# Exploring an antibody interface with a ribbon-helix-helix protein

The target is a ribbon-helix-helix domain-containing protein, or possibly one domain of it. The binding site centres on two helices and the short loop between them.

Target sequence: MSEAPRKHSLTLGGHRTSVSLEDAFWTGFKELAAARGLGLNEAAREIDAARDPGTGLATAIRLAVLRHYRDR

Starting antibody Fv: VH: QVQLQESGPGLVAPSQSLSITCTVSGFSLTEYAVNWVRQPPGKGLEWLGMILDSGSTDYNSALKSRLSISKDNSKSQVFLKMNSLHTDDTARYYCARNPNYGGYYWGQGTTLTVSS VL: DIVLTQSPASLSASVGETVTITCRASGNIDDELAWYQQKQGKSPQLLVYYADRLADGVPSRFSGSGSGTQYSLKINSLQPDDFGSYYCQHSYDSPRTFGGGTKLEIK

This is the structural model for those sequences.
């Protein structure tokens, strides 16, 4: 498992975007989405809607993943 | 205890509008998405749409022009509205919640019959 | 829209047998596939999510597998309670769609 971030495509409201996330965080994001019964794009849309305006999407996803595992 | 309960008119004439209410308890609509699904008698499941905790909506492509999903977080209610009803819209209508950790909670459904 | 094609549409089997139901997607859905069981007169119940993960309380004789466009649900050692209808659903892109269903009947 590489520690370097990798680009991943997401679709938000019909628009393609990409995030750079390390494999561990991408895997954790898939787990978070699965636990909520959401697809990755649906989960990303929710995180995007809830994030602070100055916080990038990749950072918001990492924080959501951290909170998911911390609150287990 | 998580519960969802659908409430609708039962019988509606063609060309009229449907309004079904999903009343939820045991969870907050600000934290969970709610889906609408229907099943015509003797047939399979058809996803109609959903409203996410943020209020964003997604709809079945074939029905999108006739559907509207909304909610009132403070009343714990989700609303399905469908215009221009046909007899083909006769079905059992369900609301369902995405639970934490991989399950759905489903209402028992309410039957809509579209008939003259 | 991504179309899910389930196969077979109906299946007869005896208690104790092992059966496999398939779901083929018209495009890649990247493991974002769920399986539901519906017993006659009841609401659907989630069995499997994210292609191969069992929902809480689901017996281990159920298993999901697959990737890309090809997915399967396997039921080992059928029990009387397993007869009913099975549906796949994807959540990869909007809209979500269900497969056409598989009716599993007692032989």
């Amino acid at each position: 498992m590489s520690e370097a971030p990798r680009k991943h495509s997401l679709t938000l409201g019909g628009h393609r975007t990409s995030v750079s996330l390390e494999d561990a965080f991408w895997t954790g994001f898939k787990e978070l989405a699965a636990a909520r019964g959401l697809g990755l794009n649906e989960a990303a849309r929710e995180i995007d809607a809830a994030r602070d305006p100055g916080t990038g999407l990749a950072t918001a996803i990492r924080l959501a993943v951290l909170r998911h595992y911390r609150d287990r | 205890q998580v519960q969802l309960q659908e409430s609708g008119p039962g019988l509606v004439a063609p060309s009229q509008s449907l309004s079904i209410t999903c009343t939820v308890s045991g969870f907050s609509l600000t934290e969970y998405a709610v889906n609408w699904v229907r099943q015509p008698p003797g047939k399979g499941l058809e996803w109609l749409g959903m409203i996410l905790d943020s209020g964003s909506t997604d709809y079945n492509s074939a029905l999108k022009s006739r559907l509207s999903i909304s909610k009132d977080n403070s009343k714990s209610q989700v609303f399905l509205k469908m215009n221009s009803l046909h007899t083909d819209d006769t079905a059992r209508y369900y609301c369902a919640r995405n639970p934490n950790y991989g399950g759905y909670y489903w209402g028992q459904g309410t039957t809509l019959t579209v008939s003259s | 829209d991504i179309v899910l094609t389930q196969s077979p549409a109906s299946l007869s089997a005896s208690v104790g047998e092992t059966v496999t139901i398939t779901c083929r997607a018209s495009g890649n859905i990247d493991d974002e596939l769920a399986w539901y069981q519906q017993k006659q007169g009841k609401s659907p119940q989630l069995l499997v999510y994210y292609a191969d993960r069992l929902a809480d309380g689901v017996p281990s004789r159920f298993s999901g597998s697959g990737s890309g466009t090809q997915y399967s649900l396997k039921i080992n050692s059928l029990q009387p309670d397993d007869f009913g209808s099975y549906y796949c659903q994807h959540s990869y892109d909007s809209p979500r769609t269900f497969g056409g269903g598989t009716k599993l009947e007692i032989k």

Numbering is sequential along each chain. Initially, the heavy-chain CDR loops meet target Ala35, Arg36, Gly37 and the helix carrying Glu42 and Glu46, while light-chain contacts cluster around target Gly37 to Glu42. Every structure and change in binding here is predicted, not measured.

## Heavy-chain Asn100Ala

Problem: What does trimming this CDR-H3 asparagine do?

Solution: Asn100Ala raises predicted affinity and becomes the working design. Asparagine grazes target Ala35, whereas alanine lightly meets Ala34, Ala35 and Gly37. A methyl group may suit this small, nonpolar patch better than an amide. The gain comes despite losing the salt bridge between heavy-chain Asp53 and target Arg36.

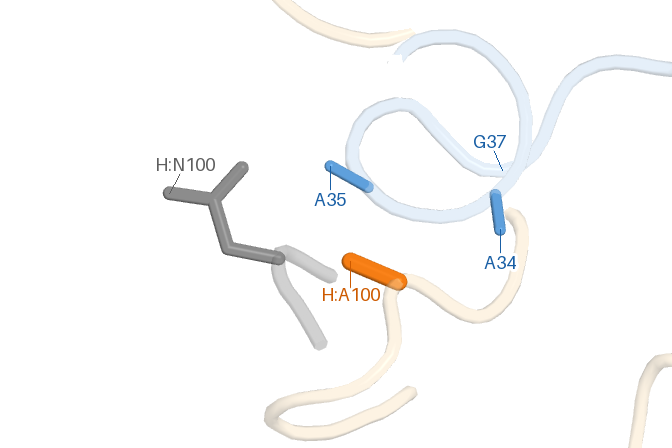
Heavy-chain Asn100Ala, with the old side chain gray, the new one orange, and target Ala34, Ala35 and Gly37 blue. Only one of the repeated predictions is pictured each time, with dashes for its possible hydrogen bonds; a bond that most other predictions lack is treated as absent in the text.

## Light-chain Ser91Gly

Problem: How does glycine fare in CDR-L3?

Solution: Ser91Gly is expected to be a weaker binder than the working design. Both residues only brush target Gly39 and Glu42, so these contacts do not explain the drop. Glycine may loosen the loop.

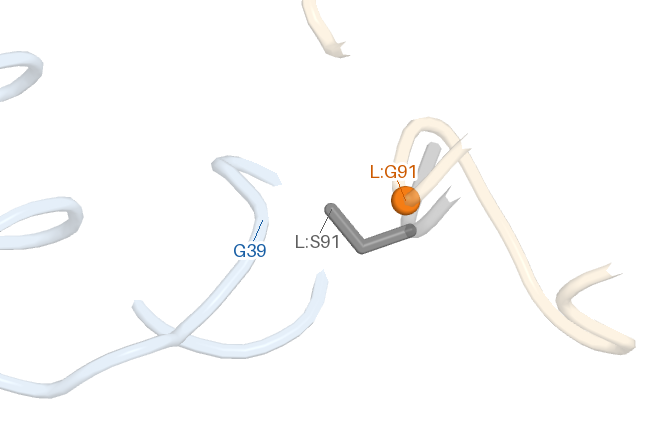
Light-chain Ser91Gly beside target Gly39.

## Heavy-chain Tyr101Met

Problem: What if a flexible side chain replaces this CDR-H3 ring?

Solution: Tyr101Met leaves predicted affinity about the same and is not kept. Tyrosine rests against target Ala34 and Ala35. Methionine retains the Ala35 contact, which may be enough.

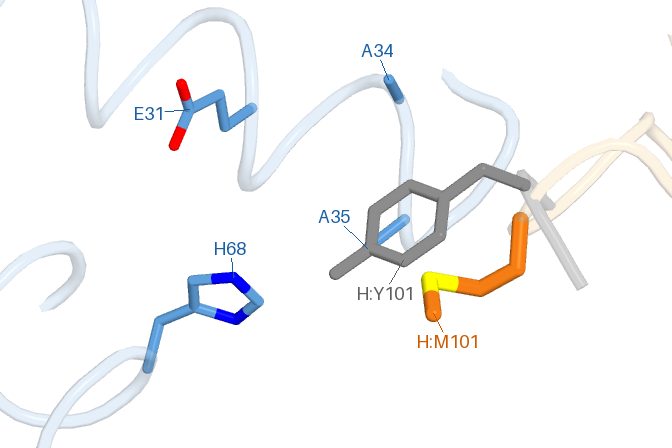
Heavy-chain Tyr101Met with target Glu31, Ala34, Ala35 and His68.

## Light-chain Arg53Val

Problem: What follows from removing this CDR-L2 charge?

Solution: Arg53Val underperforms in silico, so arginine stays. It forms a salt bridge with target Glu31, while the short, neutral valine finds no lasting partner. Losing that pair probably explains the decline.

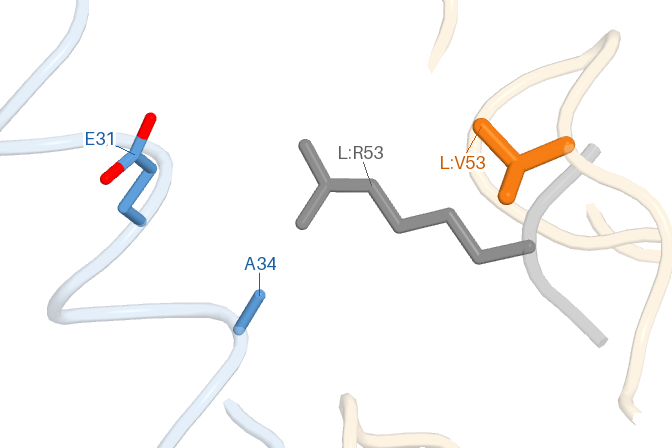
Light-chain Arg53Val near target Glu31 and Ala34.

## Light-chain Tyr50Ala

Problem: How much does this CDR-L2 ring matter?

Solution: Tyr50Ala scores about level with the working design in the model and is set aside. Tyrosine only skims target Lys30, and alanine makes no stable contact, so there seems little to lose in this pose.

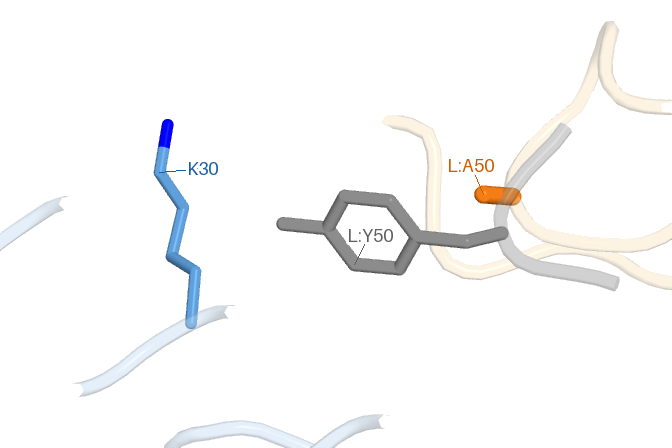
Light-chain Tyr50Ala beside target Lys30.

## Heavy-chain Tyr101Gln

Problem: How does a polar amide compare with tyrosine?

Solution: Tyr101Gln is expected to bind about as well, and tyrosine stays. Packing against target Ala34 and Ala35 fades to a light touch, while heavy-chain Asp53 regains its salt bridge with target Arg36. The two changes may offset each other.

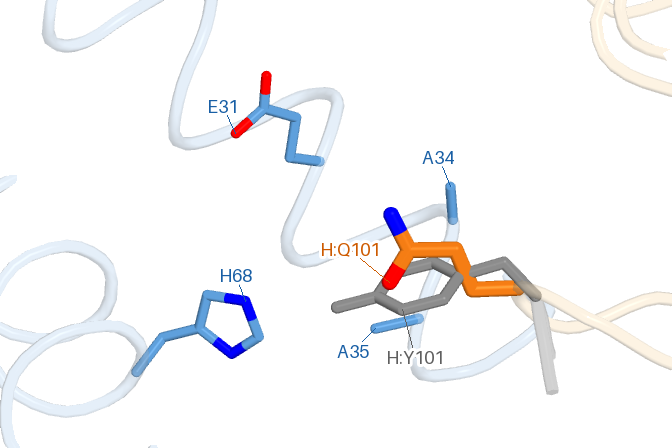
Heavy-chain Tyr101Gln with target Glu31, Ala34, Ala35 and His68.

## Heavy-chain Ala100Ser

Problem: What does adding a hydroxyl do here?

Solution: Ala100Ser makes little difference to predicted affinity, so alanine remains. Serine settles against target Ala35, replacing alanine's glancing contacts with Ala34, Ala35 and Gly37. Small size may matter more here than strict nonpolarity.

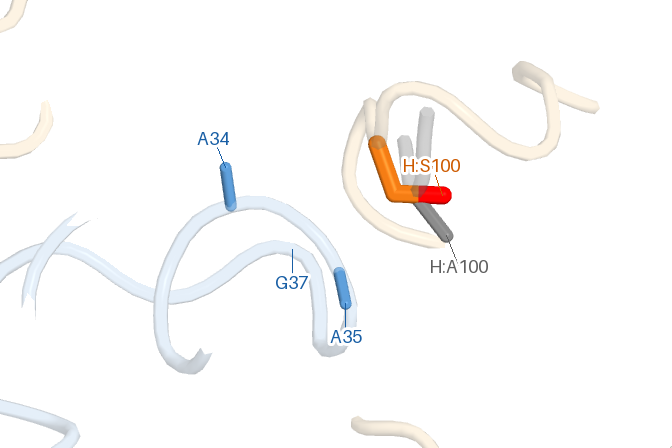
Heavy-chain Ala100Ser near target Ala34, Ala35 and Gly37.

## Heavy-chain Leu52Trp

Problem: How does CDR-H2 respond to a large aromatic residue?

Solution: Leu52Trp is far less likely to bind, by the model, and is dropped. Leucine lies against target Glu46, but the tryptophan variant cannot be placed reliably. Its rigid bulk may not fit, though there are no dependable contacts to confirm this.

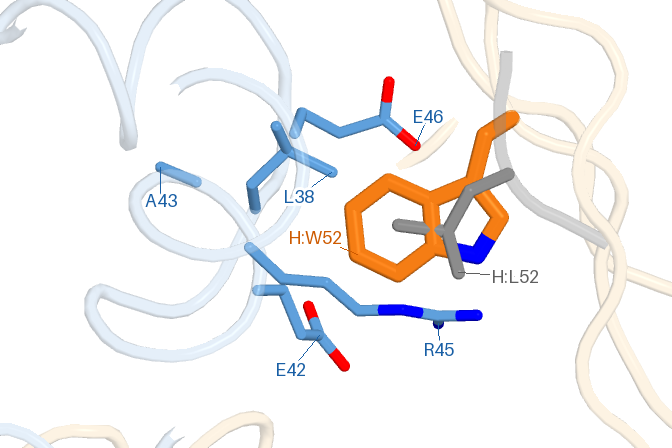
Heavy-chain Leu52Trp with target Leu38, Glu42, Arg45 and Glu46.

## Heavy-chain Leu52Arg

Problem: What about a long, positive side chain at the same position?

Solution: Leu52Arg outperforms the working design in silico and takes its place. The pose shifts. Where leucine met target Glu46, arginine lies along Arg36 and Leu38 and hydrogen-bonds to the Gly37 backbone.

Heavy-chain Ala33 also gains a backbone-to-backbone hydrogen bond with target Ala35, and heavy-chain Asp53 no longer sits near the like charge of target Glu46. Some contacts with target Glu42 and Glu46 are lost, but a closer fit around the loop plausibly outweighs them.

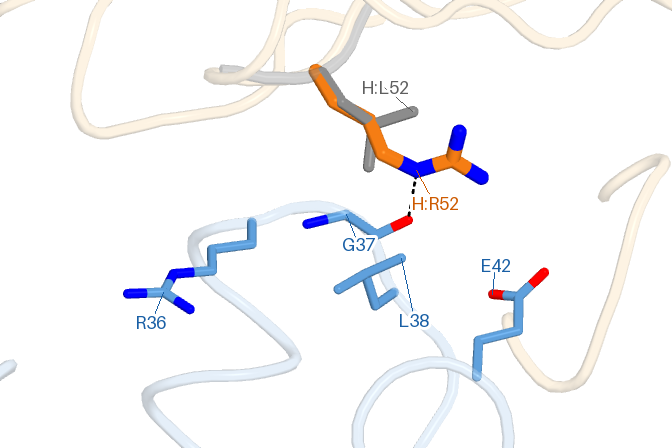
Heavy-chain Leu52Arg with target Arg36, Gly37, Leu38 and Glu42, the old binder overlaid on the new pose.

## Heavy-chain Tyr101Lys

Problem: In the shifted pose, how does lysine compare with tyrosine?

Solution: Predicted affinity is lower with Tyr101Lys, so the working design stands. Tyrosine now nestles among target Glu31, Ala35, His68, Tyr69 and Arg72, hydrogen-bonding to His68 and, through its backbone, to Glu31. Lysine merely grazes Glu31, and the lost network is the likely cost.

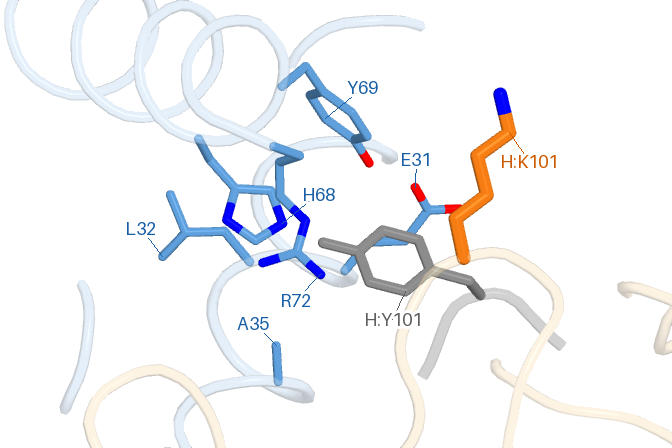
Heavy-chain Tyr101Lys with target Glu31, Ala35, His68, Tyr69 and Arg72.

## Heavy-chain Arg52His and light-chain Arg53Glu

Problem: What happens when histidine in CDR-H2 accompanies a charge reversal in CDR-L2?

Solution: Arg52His with Arg53Glu performs about the same in silico, and neither is kept. Histidine hydrogen-bonds to the backbone of target Arg36 instead of Gly37 and no longer rests on Leu38. Glutamate turns a like-charge encounter with target Lys30 into a salt bridge, while heavy-chain Asp53 loses its bridge to target Arg36. Gains and losses may cancel, but neither substitution is tested alone.

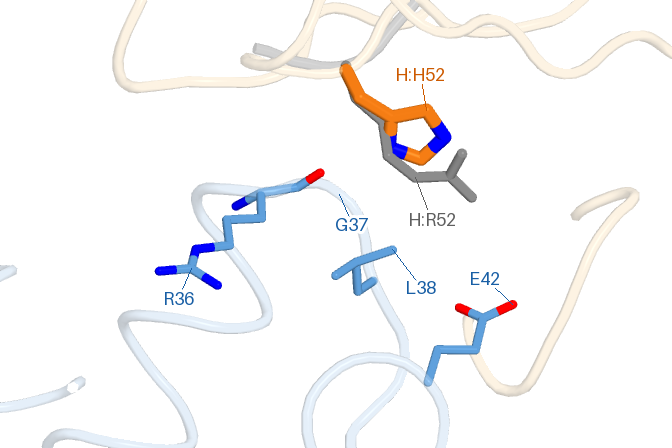
Heavy-chain Arg52His near target Arg36, Gly37, Leu38 and Glu42.

## Heavy-chain Ala33Glu

Problem: How does an acidic side chain fare at this CDR-H1 position?

Solution: Ala33Glu is expected to be a much weaker binder and is discarded. Alanine's backbone bonds to that of target Ala35, whereas the glutamate variant yields no trustworthy pose. So close an approach may leave no room for a larger, charged group.

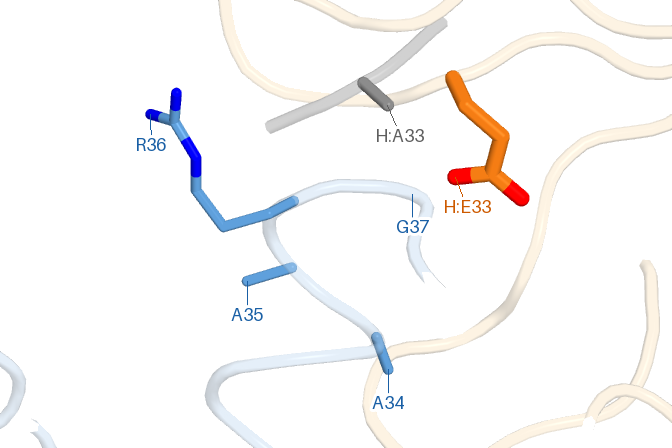
Heavy-chain Ala33Glu with target Ala34, Ala35, Arg36 and Gly37.

## Heavy-chain Tyr101Glu

Problem: What does a negative charge do in place of the ring?

Solution: Tyr101Glu scores below the working design in the model and is not adopted. Glutamate keeps the backbone hydrogen bond to target Glu31 but loses tyrosine's packing and its bond to target His68. Both charges fall short as single substitutions, which points to the missing ring contacts.

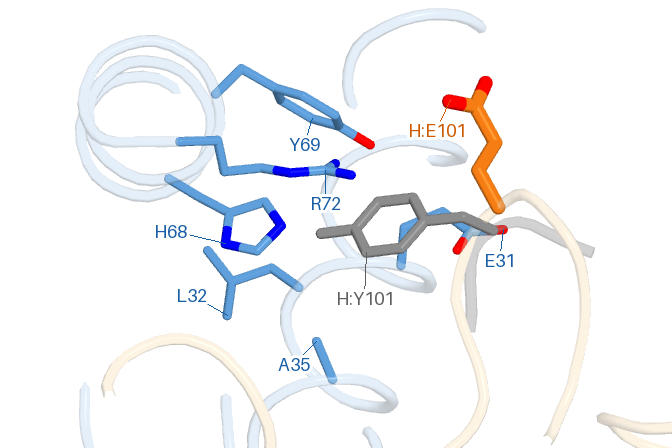
Heavy-chain Tyr101Glu with target Glu31, Ala35, His68, Tyr69 and Arg72.

## Heavy-chain Pro99Arg and Tyr101Lys

Problem: What do two positive residues in CDR-H3 do together?

Solution: Pro99Arg with Tyr101Lys has higher predicted affinity and becomes the working design. Arginine, like proline, only brushes target Ala34 and Ala35, and lysine again trades tyrosine's network for a faint touch on Glu31. Heavy-chain Ala100 moves its packing from target Ala34 and Ala35 to Glu31.

Since Tyr101Lys alone underperforms in silico, Pro99Arg makes the difference in this pairing, though its direct contacts do not show why. Removing proline may reshape the loop, or the added charge may complement target Glu31.

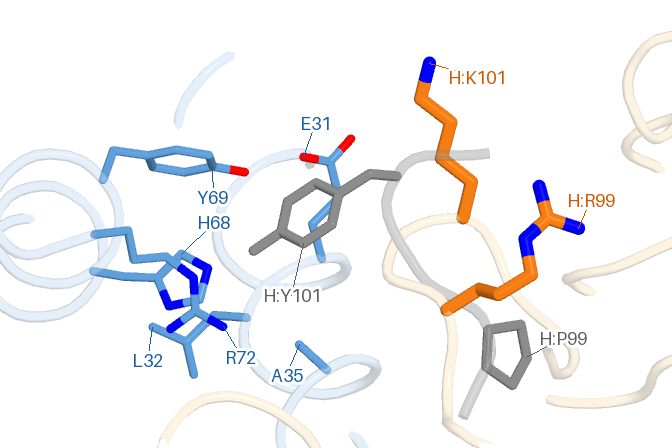
Heavy-chain Pro99Arg and Tyr101Lys with target Glu31, Ala35, His68, Tyr69 and Arg72.

## Heavy-chain Glu31Arg and Ser54Thr

Problem: What comes of reversing a CDR-H1 charge while adding a methyl group in CDR-H2?

Solution: Glu31Arg with Ser54Thr lowers predicted affinity sharply and is not kept. Heavy-chain Glu31 lies against target Arg72 and bonds to it through its own backbone. Arginine reaches the target's His68 backbone but puts a positive charge beside Arg72. Threonine skims target Arg36, where serine had no regular contact. Repulsion is a plausible cause, although the two substitutions are not separated.

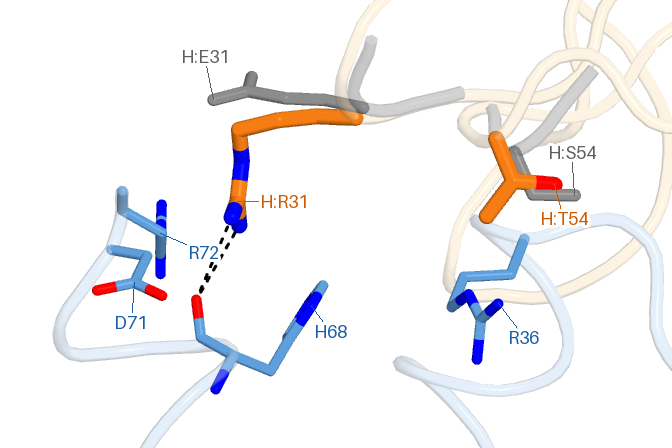
Heavy-chain Glu31Arg and Ser54Thr with target Arg36, His68, Asp71 and Arg72.

## The resulting design

The best design carries heavy-chain Leu52Arg, Pro99Arg, Asn100Ala and Tyr101Lys, with the light chain unchanged. It is expected to be a far stronger binder than the start, and its interface is modelled with confidence.

Final sequence: VH: QVQLQESGPGLVAPSQSLSITCTVSGFSLTEYAVNWVRQPPGKGLEWLGMIRDSGSTDYNSALKSRLSISKDNSKSQVFLKMNSLHTDDTARYYCARNRAKGGYYWGQGTTLTVSS VL: DIVLTQSPASLSASVGETVTITCRASGNIDDELAWYQQKQGKSPQLLVYYADRLADGVPSRFSGSGSGTQYSLKINSLQPDDFGSYYCQHSYDSPRTFGGGTKLEIK

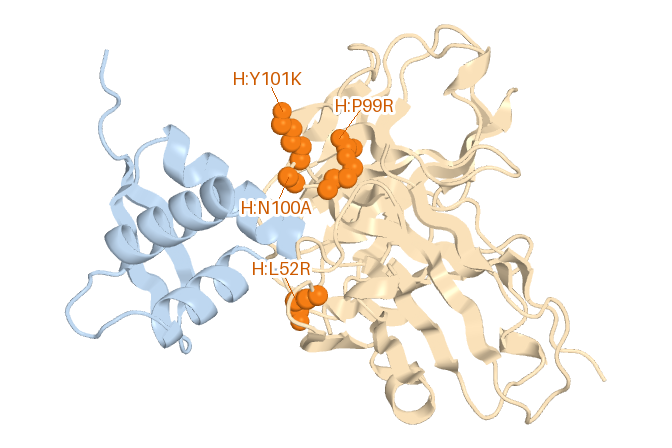
The final complex, with the target pale blue, the binder pale orange and the substituted side chains as orange spheres.

## What this target wants

The predictions favor hydrogen bonds to the target's exposed backbone. Heavy-chain Asn98 bonds to target Ala34, heavy-chain Ala33 to Ala35, heavy-chain Arg52 and light-chain Arg96 to Gly37, and light-chain Glu32 to Leu40. Salt bridges surround this core, pairing heavy-chain Asp53, light-chain Asp30 and light-chain Arg96 with target Arg36, Arg16 and Glu42, respectively.

On the heavy chain, they favor a hydrogen-bond donor such as arginine at 52 and small residues at 33 and 100. In the final pose, position 101 does well as tyrosine, and better as lysine paired with Arg99.

They disfavor tryptophan at heavy-chain 52, glutamate at heavy-chain 33, a charge at heavy-chain 101 while Pro99 remains, and possibly positive charge beside target Arg72. Glycine at light-chain 91 and valine at light-chain 53 also lower predicted affinity, at least in the earlier pose.